Designing a minibinder for a Streptomyces CYTH domain protein

The starting design is an 88-residue minibinder that lays its first strand along a strand of the target, a CYTH domain-containing protein from an unclassified Streptomyces. Its first helix rests alongside. All structures and changes in binding described here are computed, and none has been checked by experiment.

Target sequence: MEIERKFLLAAPPDPGHPVLSAARRVQLEQIYLSVGPAGEERIRHWRCGDTERFFHTLLTPLRPGVRTIDEREIGPEAYARLRRRGDPGRQPVVKERWLFDWRGRLFELDIIREPASRACRILEVQLDKERQQVSLPEFLLIDREVTGHPAFSNADIARG

Starting design: RRRDDADDRELERLVRLILRAVLRRFRRRARRFDPSGAKFRIMVDGHQVFEFDAKDLRDLADPDGRRRLVRRMRRAFRRFFRRHLAAR

Co-folded model of the target and the binder:
């Protein structure tokens, strides 16, 4: 069973470090249209260099531990229309994602800039088990693990 | 052996649950459905176990296509449970 593990950084990463300077950088805006017990609906603007993509996602829980994800690429006009339907209790989550390989694993380092009240840096990695020992990049200063912490979900971060 | 029977019953309940969810979703979108660029994924405990591509979504309207899709889904879930239950 693979689990996404999340770690809060204690300090800004050094962009000059060789691994990070080679990282792929993606700009992301994510807007929640609805979040509740019946599921979650959101849109995402993804940008890497000159390439832009827009997505509309519906996440539906079927039972504990099982969910469906219905994701569809959409155009910029549809994105703009849906953006106006954003959940009024939430703000856009704006972040830059740094993707890099380290010791055979893909890491995603999210630099969250908006909402400003929730700005932080979260390192994410896929592991085989929740309690598996993990070798984290030593050039990143880790504060603590926040895997599964409700305050560090994107939906909660969007609340400001 | 008895554990295998219980696992098979659980697998069949899960497959049925997922098929119902997929059919309900795509029946509601049938009039304006274009499967190009669509992805429908099934996650179990953070693992992606199955993905319905554009062809799979079209096959839902055809009984033979649906039966083939169910067999593929059953096979994928059986493989997943063997690997991840055995790793415990």
């Amino acid at each position: 069973m693979e689990i996404e593990r999340k770690f809060l950084l204690a300090a800004p990463p050094d962009p000059g470090h060789p691994v990070l300077s080679a990282a792929r950088r993606v700009q992301l805006e994510q807007i929640y249209l609805s979040v509740g017990p019946a599921g979650e609906e959101r849109i995402r603007h993804w940008r890497c260099g000159d390439t832009e993509r827009f997505f509309h996602t519906l996440l539906t829980p079927l039972r504990p531990g099982v969910r469906t994800i219905d994701e569809r690429e959409i155009g910029p006009e549809a994105y703009a229309r849906l953006r106006r339907r954003g959940d009024p209790g939430r703000q856009p989550v704006v972040k830059e994602r740094w993707l890099f390989d380290w010791r055979g694993r893909l890491f995603e380092l999210d630099i969250i800039r908006e909402p400003a009240s929730r700005a932080c840096r979260i390192l994410e990695v896929q592991l085989d088990k929740e309690r598996q020992q993990v070798s984290l990049p030593e050039f990143l200063l880790i504060d603590r693990e926040v895997t599964g912490h409700p305050a560090f979900s994107n939906a909660d971060i969007a609340r400001g | 052996r008895r554990r295998d029977d219980a696992d098979d019953r659980e697998l069949e309940r899960l497959v049925r649950l997922i098929l119902r969810a997929v059919l309900r979703r795509f029946r509601r979108r049938a009039r304006r459905f274009d499967p190009s660029g669509a992805k429908f994924r099934i996650m179990v405990d953070g693992h992606q176990v199955f993905e319905f591509d554009a062809k799979d979504l079209r096959d839902l309207a055809d009984p033979d296509g649906r039966r083939r899709l169910v067999r593929r889904m059953r096979r994928a879930f059986r493989r997943f449970f063997r690997r991840h239950l055995a790793a415990r």

Binder Lys39, Arg41 and Met43 form backbone hydrogen bonds with target Glu71, Ile69 and Arg67, respectively, while the helix covers target Leu62 and Val66. Every substitution is made in the binder, and each trial is compared with the parent sequence, the best design so far.

1. Does the Arg25→Tyr variant enhance predicted binding? No, binding is essentially unaltered. This first-helix position trades a hydrogen bond to target Thr60 for ring contact with target Thr60, Leu62 and Thr68. The added packing may offset the lost polar interaction. The parent sequence stays.

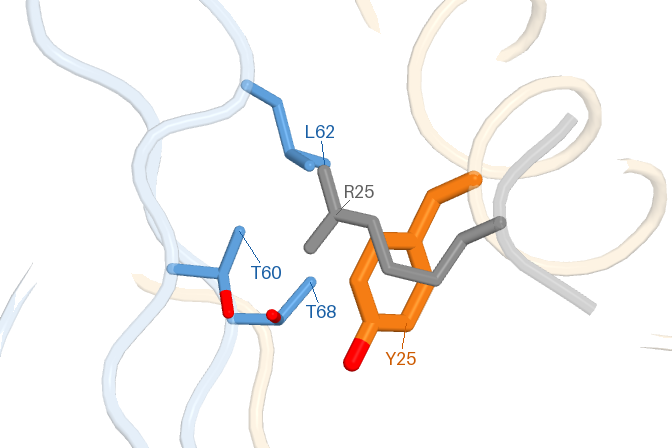
Arg25→Tyr near target Thr60, Leu62 and Thr68, with the old binder overlaid on the new pose, the old side chain gray, the new one orange and target residues blue. Throughout, dashed lines are the polar contacts of just the one model drawn; the discussion ignores those that don't recur across predictions.

2. Would Ile18→Phe be worth keeping? Not especially; computed binding hardly changes. From the first helix, isoleucine only grazes target Leu62, whereas phenylalanine reaches target Thr68. Binder Ile42 shifts from that threonine to target Val66, so contacts seem merely redistributed.

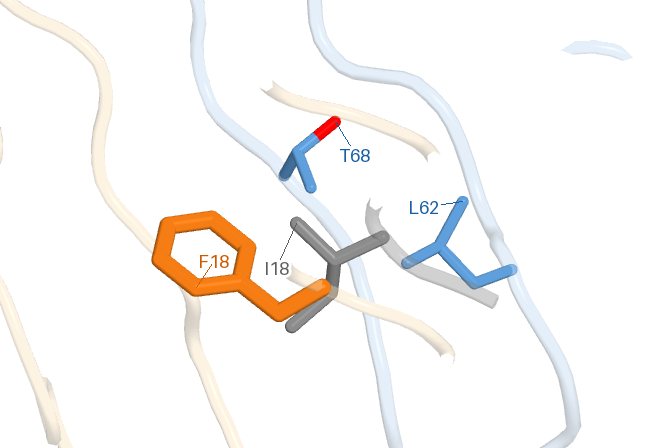
Ile18→Phe with target Leu62 and Thr68.

3. What is Glu10→Gln predicted to do to binding? Diminish it. Early in the first helix, glutamate forms a salt bridge with target Arg63. Glutamine, similar in size but uncharged, finds no lasting partner, suggesting that the charge helps this parent sequence.

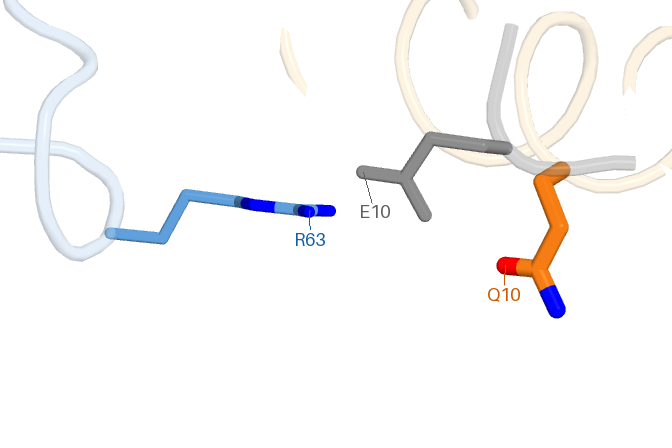
Glu10→Gln with target Arg63.

4. What's the verdict on Val44→Ala? Neutral, with predicted binding unchanged. Valine in the first strand leans against target Val66, while alanine just brushes it and target Gly65. This small hydrophobic contact appears dispensable.

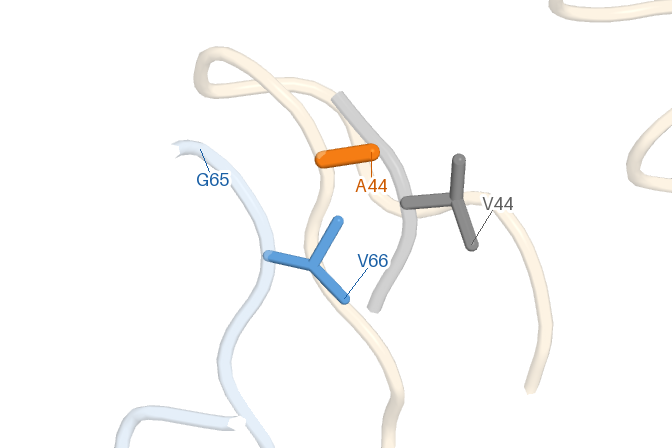
Val44→Ala with target Gly65 and Val66.

5. Do Arg2→Val and Gly37→Thr together enhance binding? Yes, the prediction improves, and this variant becomes the parent sequence. In the loop before the first strand, glycine's backbone bonds to target Glu73. Threonine both bonds to that residue's backbone and nestles against it. Binder Arg29 also gains hydrogen bonds to target His56 and the backbone of target Asp70. Position 2 has no stable target contact either way, making threonine the likelier contributor, though neither substitution is tested alone.

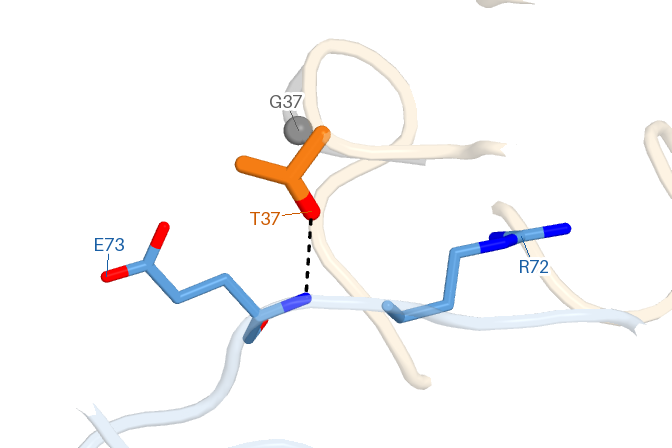
Gly37→Thr with target Arg72 and Glu73.

6. Would Leu14→Trp with Met43→Pro be worth adopting? No, predicted binding declines sharply. Tryptophan in the first helix retains leucine's contact with target Arg63 and adds target Val66. Proline preserves methionine's contacts with target Arg67 and Ile69, so these local contacts do not explain the decline. Proline may strain the strand, or tryptophan may crowd its neighbours.

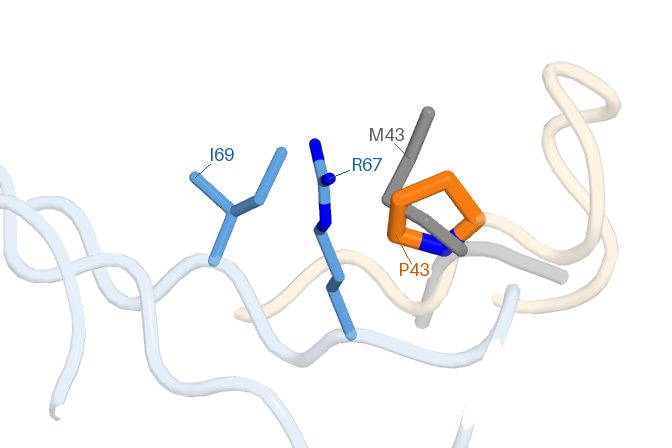
Met43→Pro with target Arg67 and Ile69.

7. What are Phe40→Asp and Asp45→Arg likely to do to binding? Probably nothing. In the first strand, aspartate replaces a ring lying against target Asp70. It gains a salt bridge with target Arg72 and a hydrogen bond to the backbone of target Glu71, but nearby Asp70 shares its charge, so attraction and repulsion may cancel. Loop position 45 keeps its backbone bond to target Gly65.

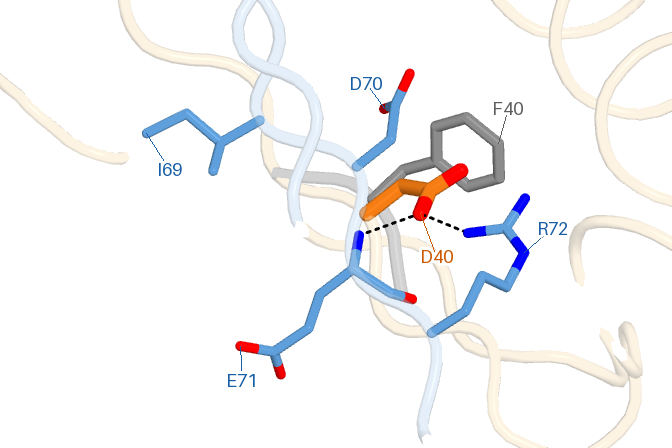
Phe40→Asp with target Ile69, Asp70, Glu71 and Arg72.

8. How do Ile18→Gly and Met43→Tyr fare? Unfavourably, with much weaker predicted binding. Glycine gives up isoleucine's contact with target Leu62 and may destabilise the helix. Tyrosine keeps the backbone bond to target Arg67 and the contact with target Ile69, but loses methionine's packing against Arg67. Either could be responsible.

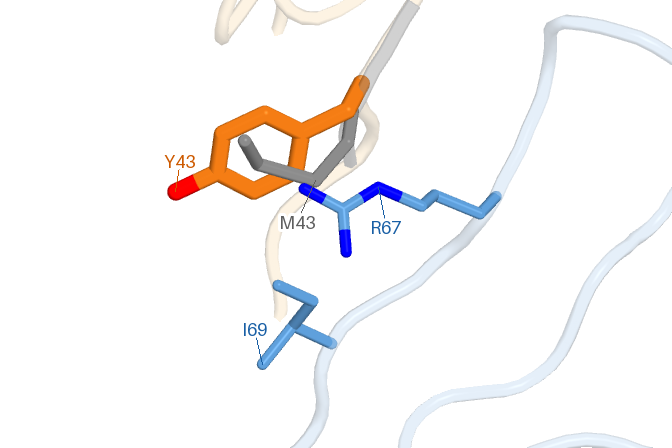
Met43→Tyr with target Arg67 and Ile69.

9. Does Leu17→Ala enhance binding? No, the prediction is about the same. Leucine in the first helix touches target Leu62, whereas alanine only skims target Arg63. Binder Ala21 also leaves Leu62, so this part of the helix seems to tolerate looser packing.

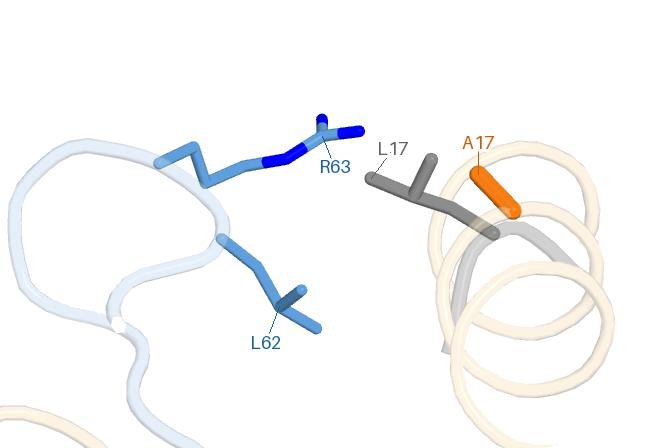
Leu17→Ala with target Leu62 and Arg63.

10. Would Arg29→Tyr with Asp45→Thr be worth keeping? No, computed binding falls steeply. Late in the first helix, arginine hydrogen-bonds to target His56, forms a salt bridge and a hydrogen bond with target Asp70, and lies against target Leu58 and Arg72. Tyrosine merely grazes Arg72. Threonine preserves the backbone bond to target Gly65, so suspicion falls on losing the arginine.

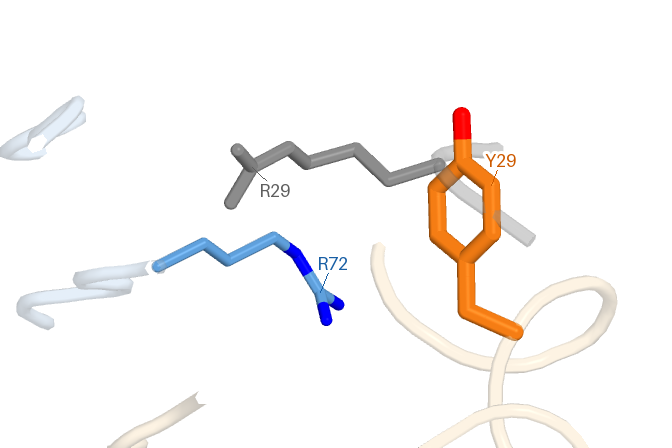
Arg29→Tyr near target Arg72, with the old binder overlaid on the new pose.

11. What are Val22→Gln and Ile42→Leu expected to do to binding? Diminish it greatly. Isoleucine in the first strand sits against target Thr68, while leucine makes only glancing contact there. In the helix, valine has no steady target partner, and glutamine scarcely reaches target Asp70. Both substitutions remove branched hydrophobic side chains that may support the fold, and their effects cannot be separated.

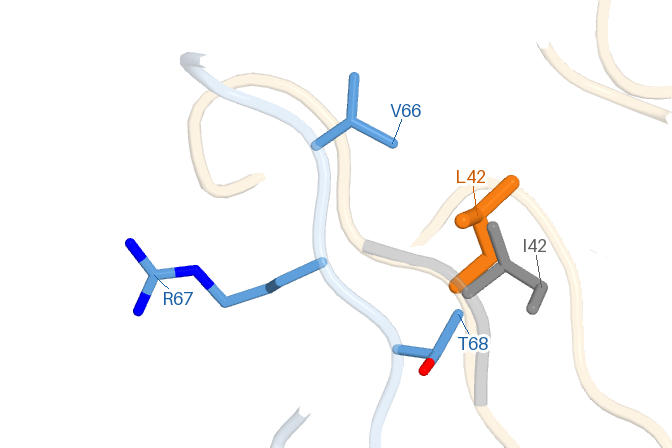
Ile42→Leu with target Val66, Arg67 and Thr68.

12. What's the verdict on Arg29→Ile? Unfavourable, with far weaker predicted binding. Short and nonpolar, isoleucine only brushes target Asp70 and Arg72 and cannot reproduce arginine's hydrogen bonds or salt bridge. Binder Phe33 also loses target His56 and Ile74. This lone substitution shows that position 29 matters and suggests that arginine steadies the neighbouring loop.

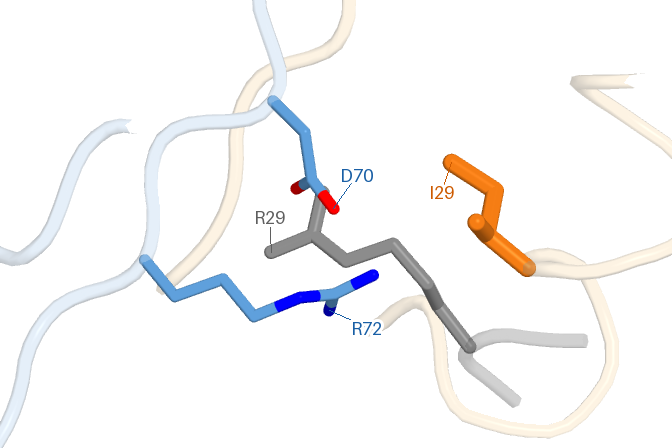
Arg29→Ile near target Asp70 and Arg72, with the old binder overlaid on the new pose.

13. Does His47→Tyr enhance binding? Yes, predicted binding improves, and this becomes the parent sequence. Histidine in the second strand contacts target Ile3. Tyrosine keeps that contact, extends to target Met1 and Lys129, and hydrogen-bonds to the backbone of target Glu130. A longer aromatic side chain with a polar tip appears to suit this site.

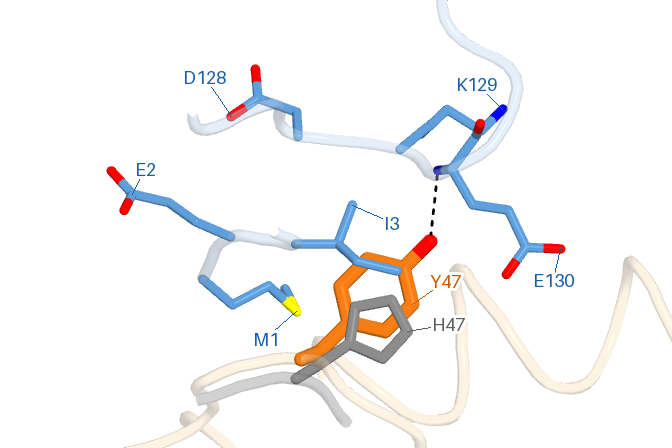
His47→Tyr with target Met1, Glu2, Ile3, Asp128, Lys129 and Glu130.

14. Would Ile18→Thr with Phe77→Leu be worth adopting? No, modelled binding drops substantially. Threonine touches target Val66 instead of isoleucine's partner, target Leu62, and binder Arg29 loses its bond to target His56. Position 77, in the third helix, has no steady target contact in either form. A more polar position 18 or a loosened binder core could explain the drop.

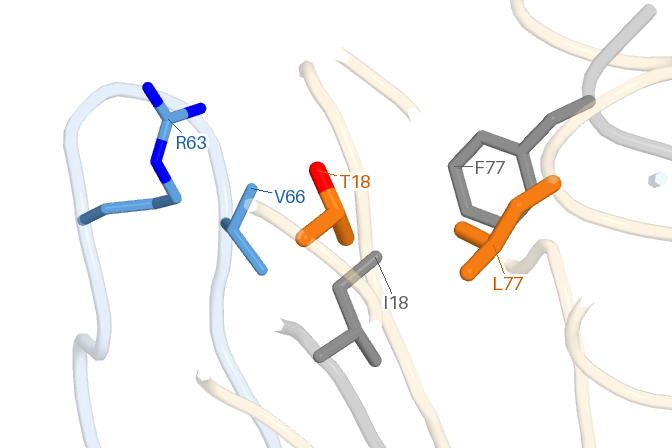
Ile18→Thr and Phe77→Leu near target Arg63 and Val66, with the old binder overlaid on the new pose.

15. What is Phe33→Leu likely to do to binding? Weaken it considerably. In the loop after the first helix, phenylalanine spans target His56, Arg72 and Ile74, while leucine retains only Arg72. Binder Arg29 loses some contacts too. The broad, flat ring apparently offers something that hydrophobicity alone does not.

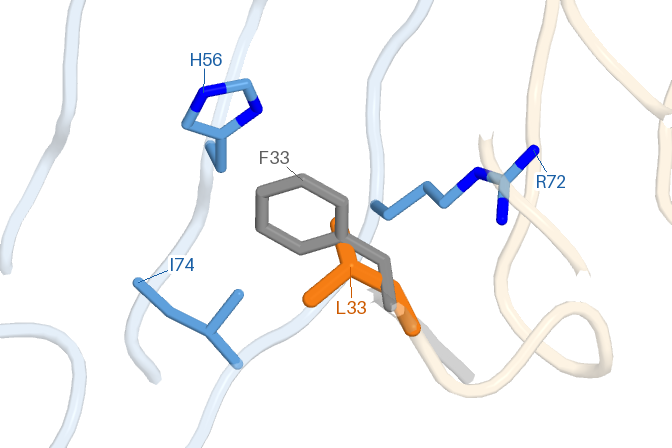
Phe33→Leu with target His56, Arg72 and Ile74.

16. What's the verdict on Asp45→Asn with Arg83→Glu? Neutral, with little change predicted. Asparagine maintains the backbone bond to target Gly65. In the third helix, arginine rests against target Met1, while glutamate only skims Met1 and target Lys129. Binder His84 picks up contact with Met1, perhaps compensating.

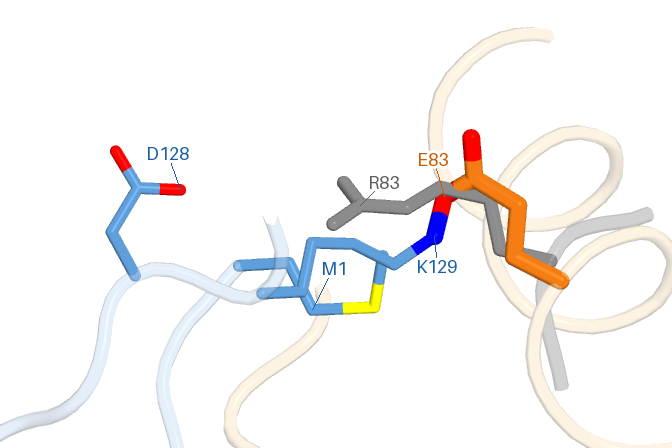
Arg83→Glu with target Met1, Asp128 and Lys129.

17. Do Arg29→Leu and Ile42→Gly enhance binding? No, they greatly reduce predicted binding. Leucine contacts target Arg72 but loses arginine's polar bonds to target His56 and Asp70. Glycine abandons isoleucine's contact with target Thr68 and may loosen the strand. The binder also shifts on the target. The result fits the earlier losses at position 29, although both substitutions may contribute.

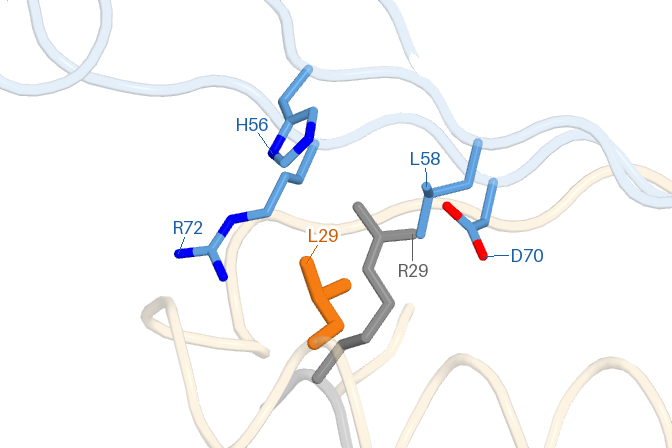
Arg29→Leu with target His56, Leu58, Asp70 and Arg72.

The best design comes from trial 13 and carries Arg2→Val, Gly37→Thr and His47→Tyr. Its interface is modelled with confidence, and it is predicted to bind far better than the starting design.

Final design: RVRDDADDRELERLVRLILRAVLRRFRRRARRFDPSTAKFRIMVDGYQVFEFDAKDLRDLADPDGRRRLVRRMRRAFRRFFRRHLAAR

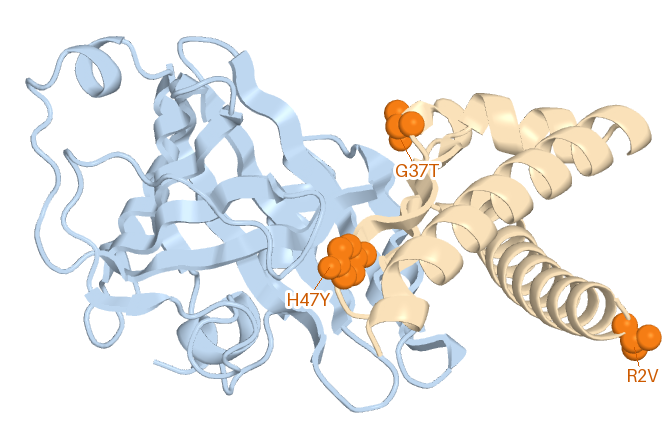
The whole final complex, with the target pale blue, the binder pale orange and side chains that differ from the start as orange spheres.

The predictions favour a binder that pairs its strand with target Arg67 to Glu71 and anchors it on both sides. On one side, they favour arginine at binder position 29 for target His56 and Asp70, and phenylalanine at 33 across target His56, Arg72 and Ile74. Threonine at 37, beside target Glu73, is promising, though tested only alongside Val2. On the other side, they favour tyrosine at 47, reaching target Met1, Ile3, Lys129 and Glu130. Glutamate at 10 is preferred to glutamine, on evidence from the starting design.

Binder positions 17, 25, 40, 44, 45 and 83 each tolerate some change without gain. The predictions argue against nonpolar replacements at 29 and leucine at 33. Less certainly, since the evidence comes from paired substitutions, they favour keeping a sizeable hydrophobic residue at 18, isoleucine at 42 and methionine at 43, and avoiding glycine or proline in the pairing strand.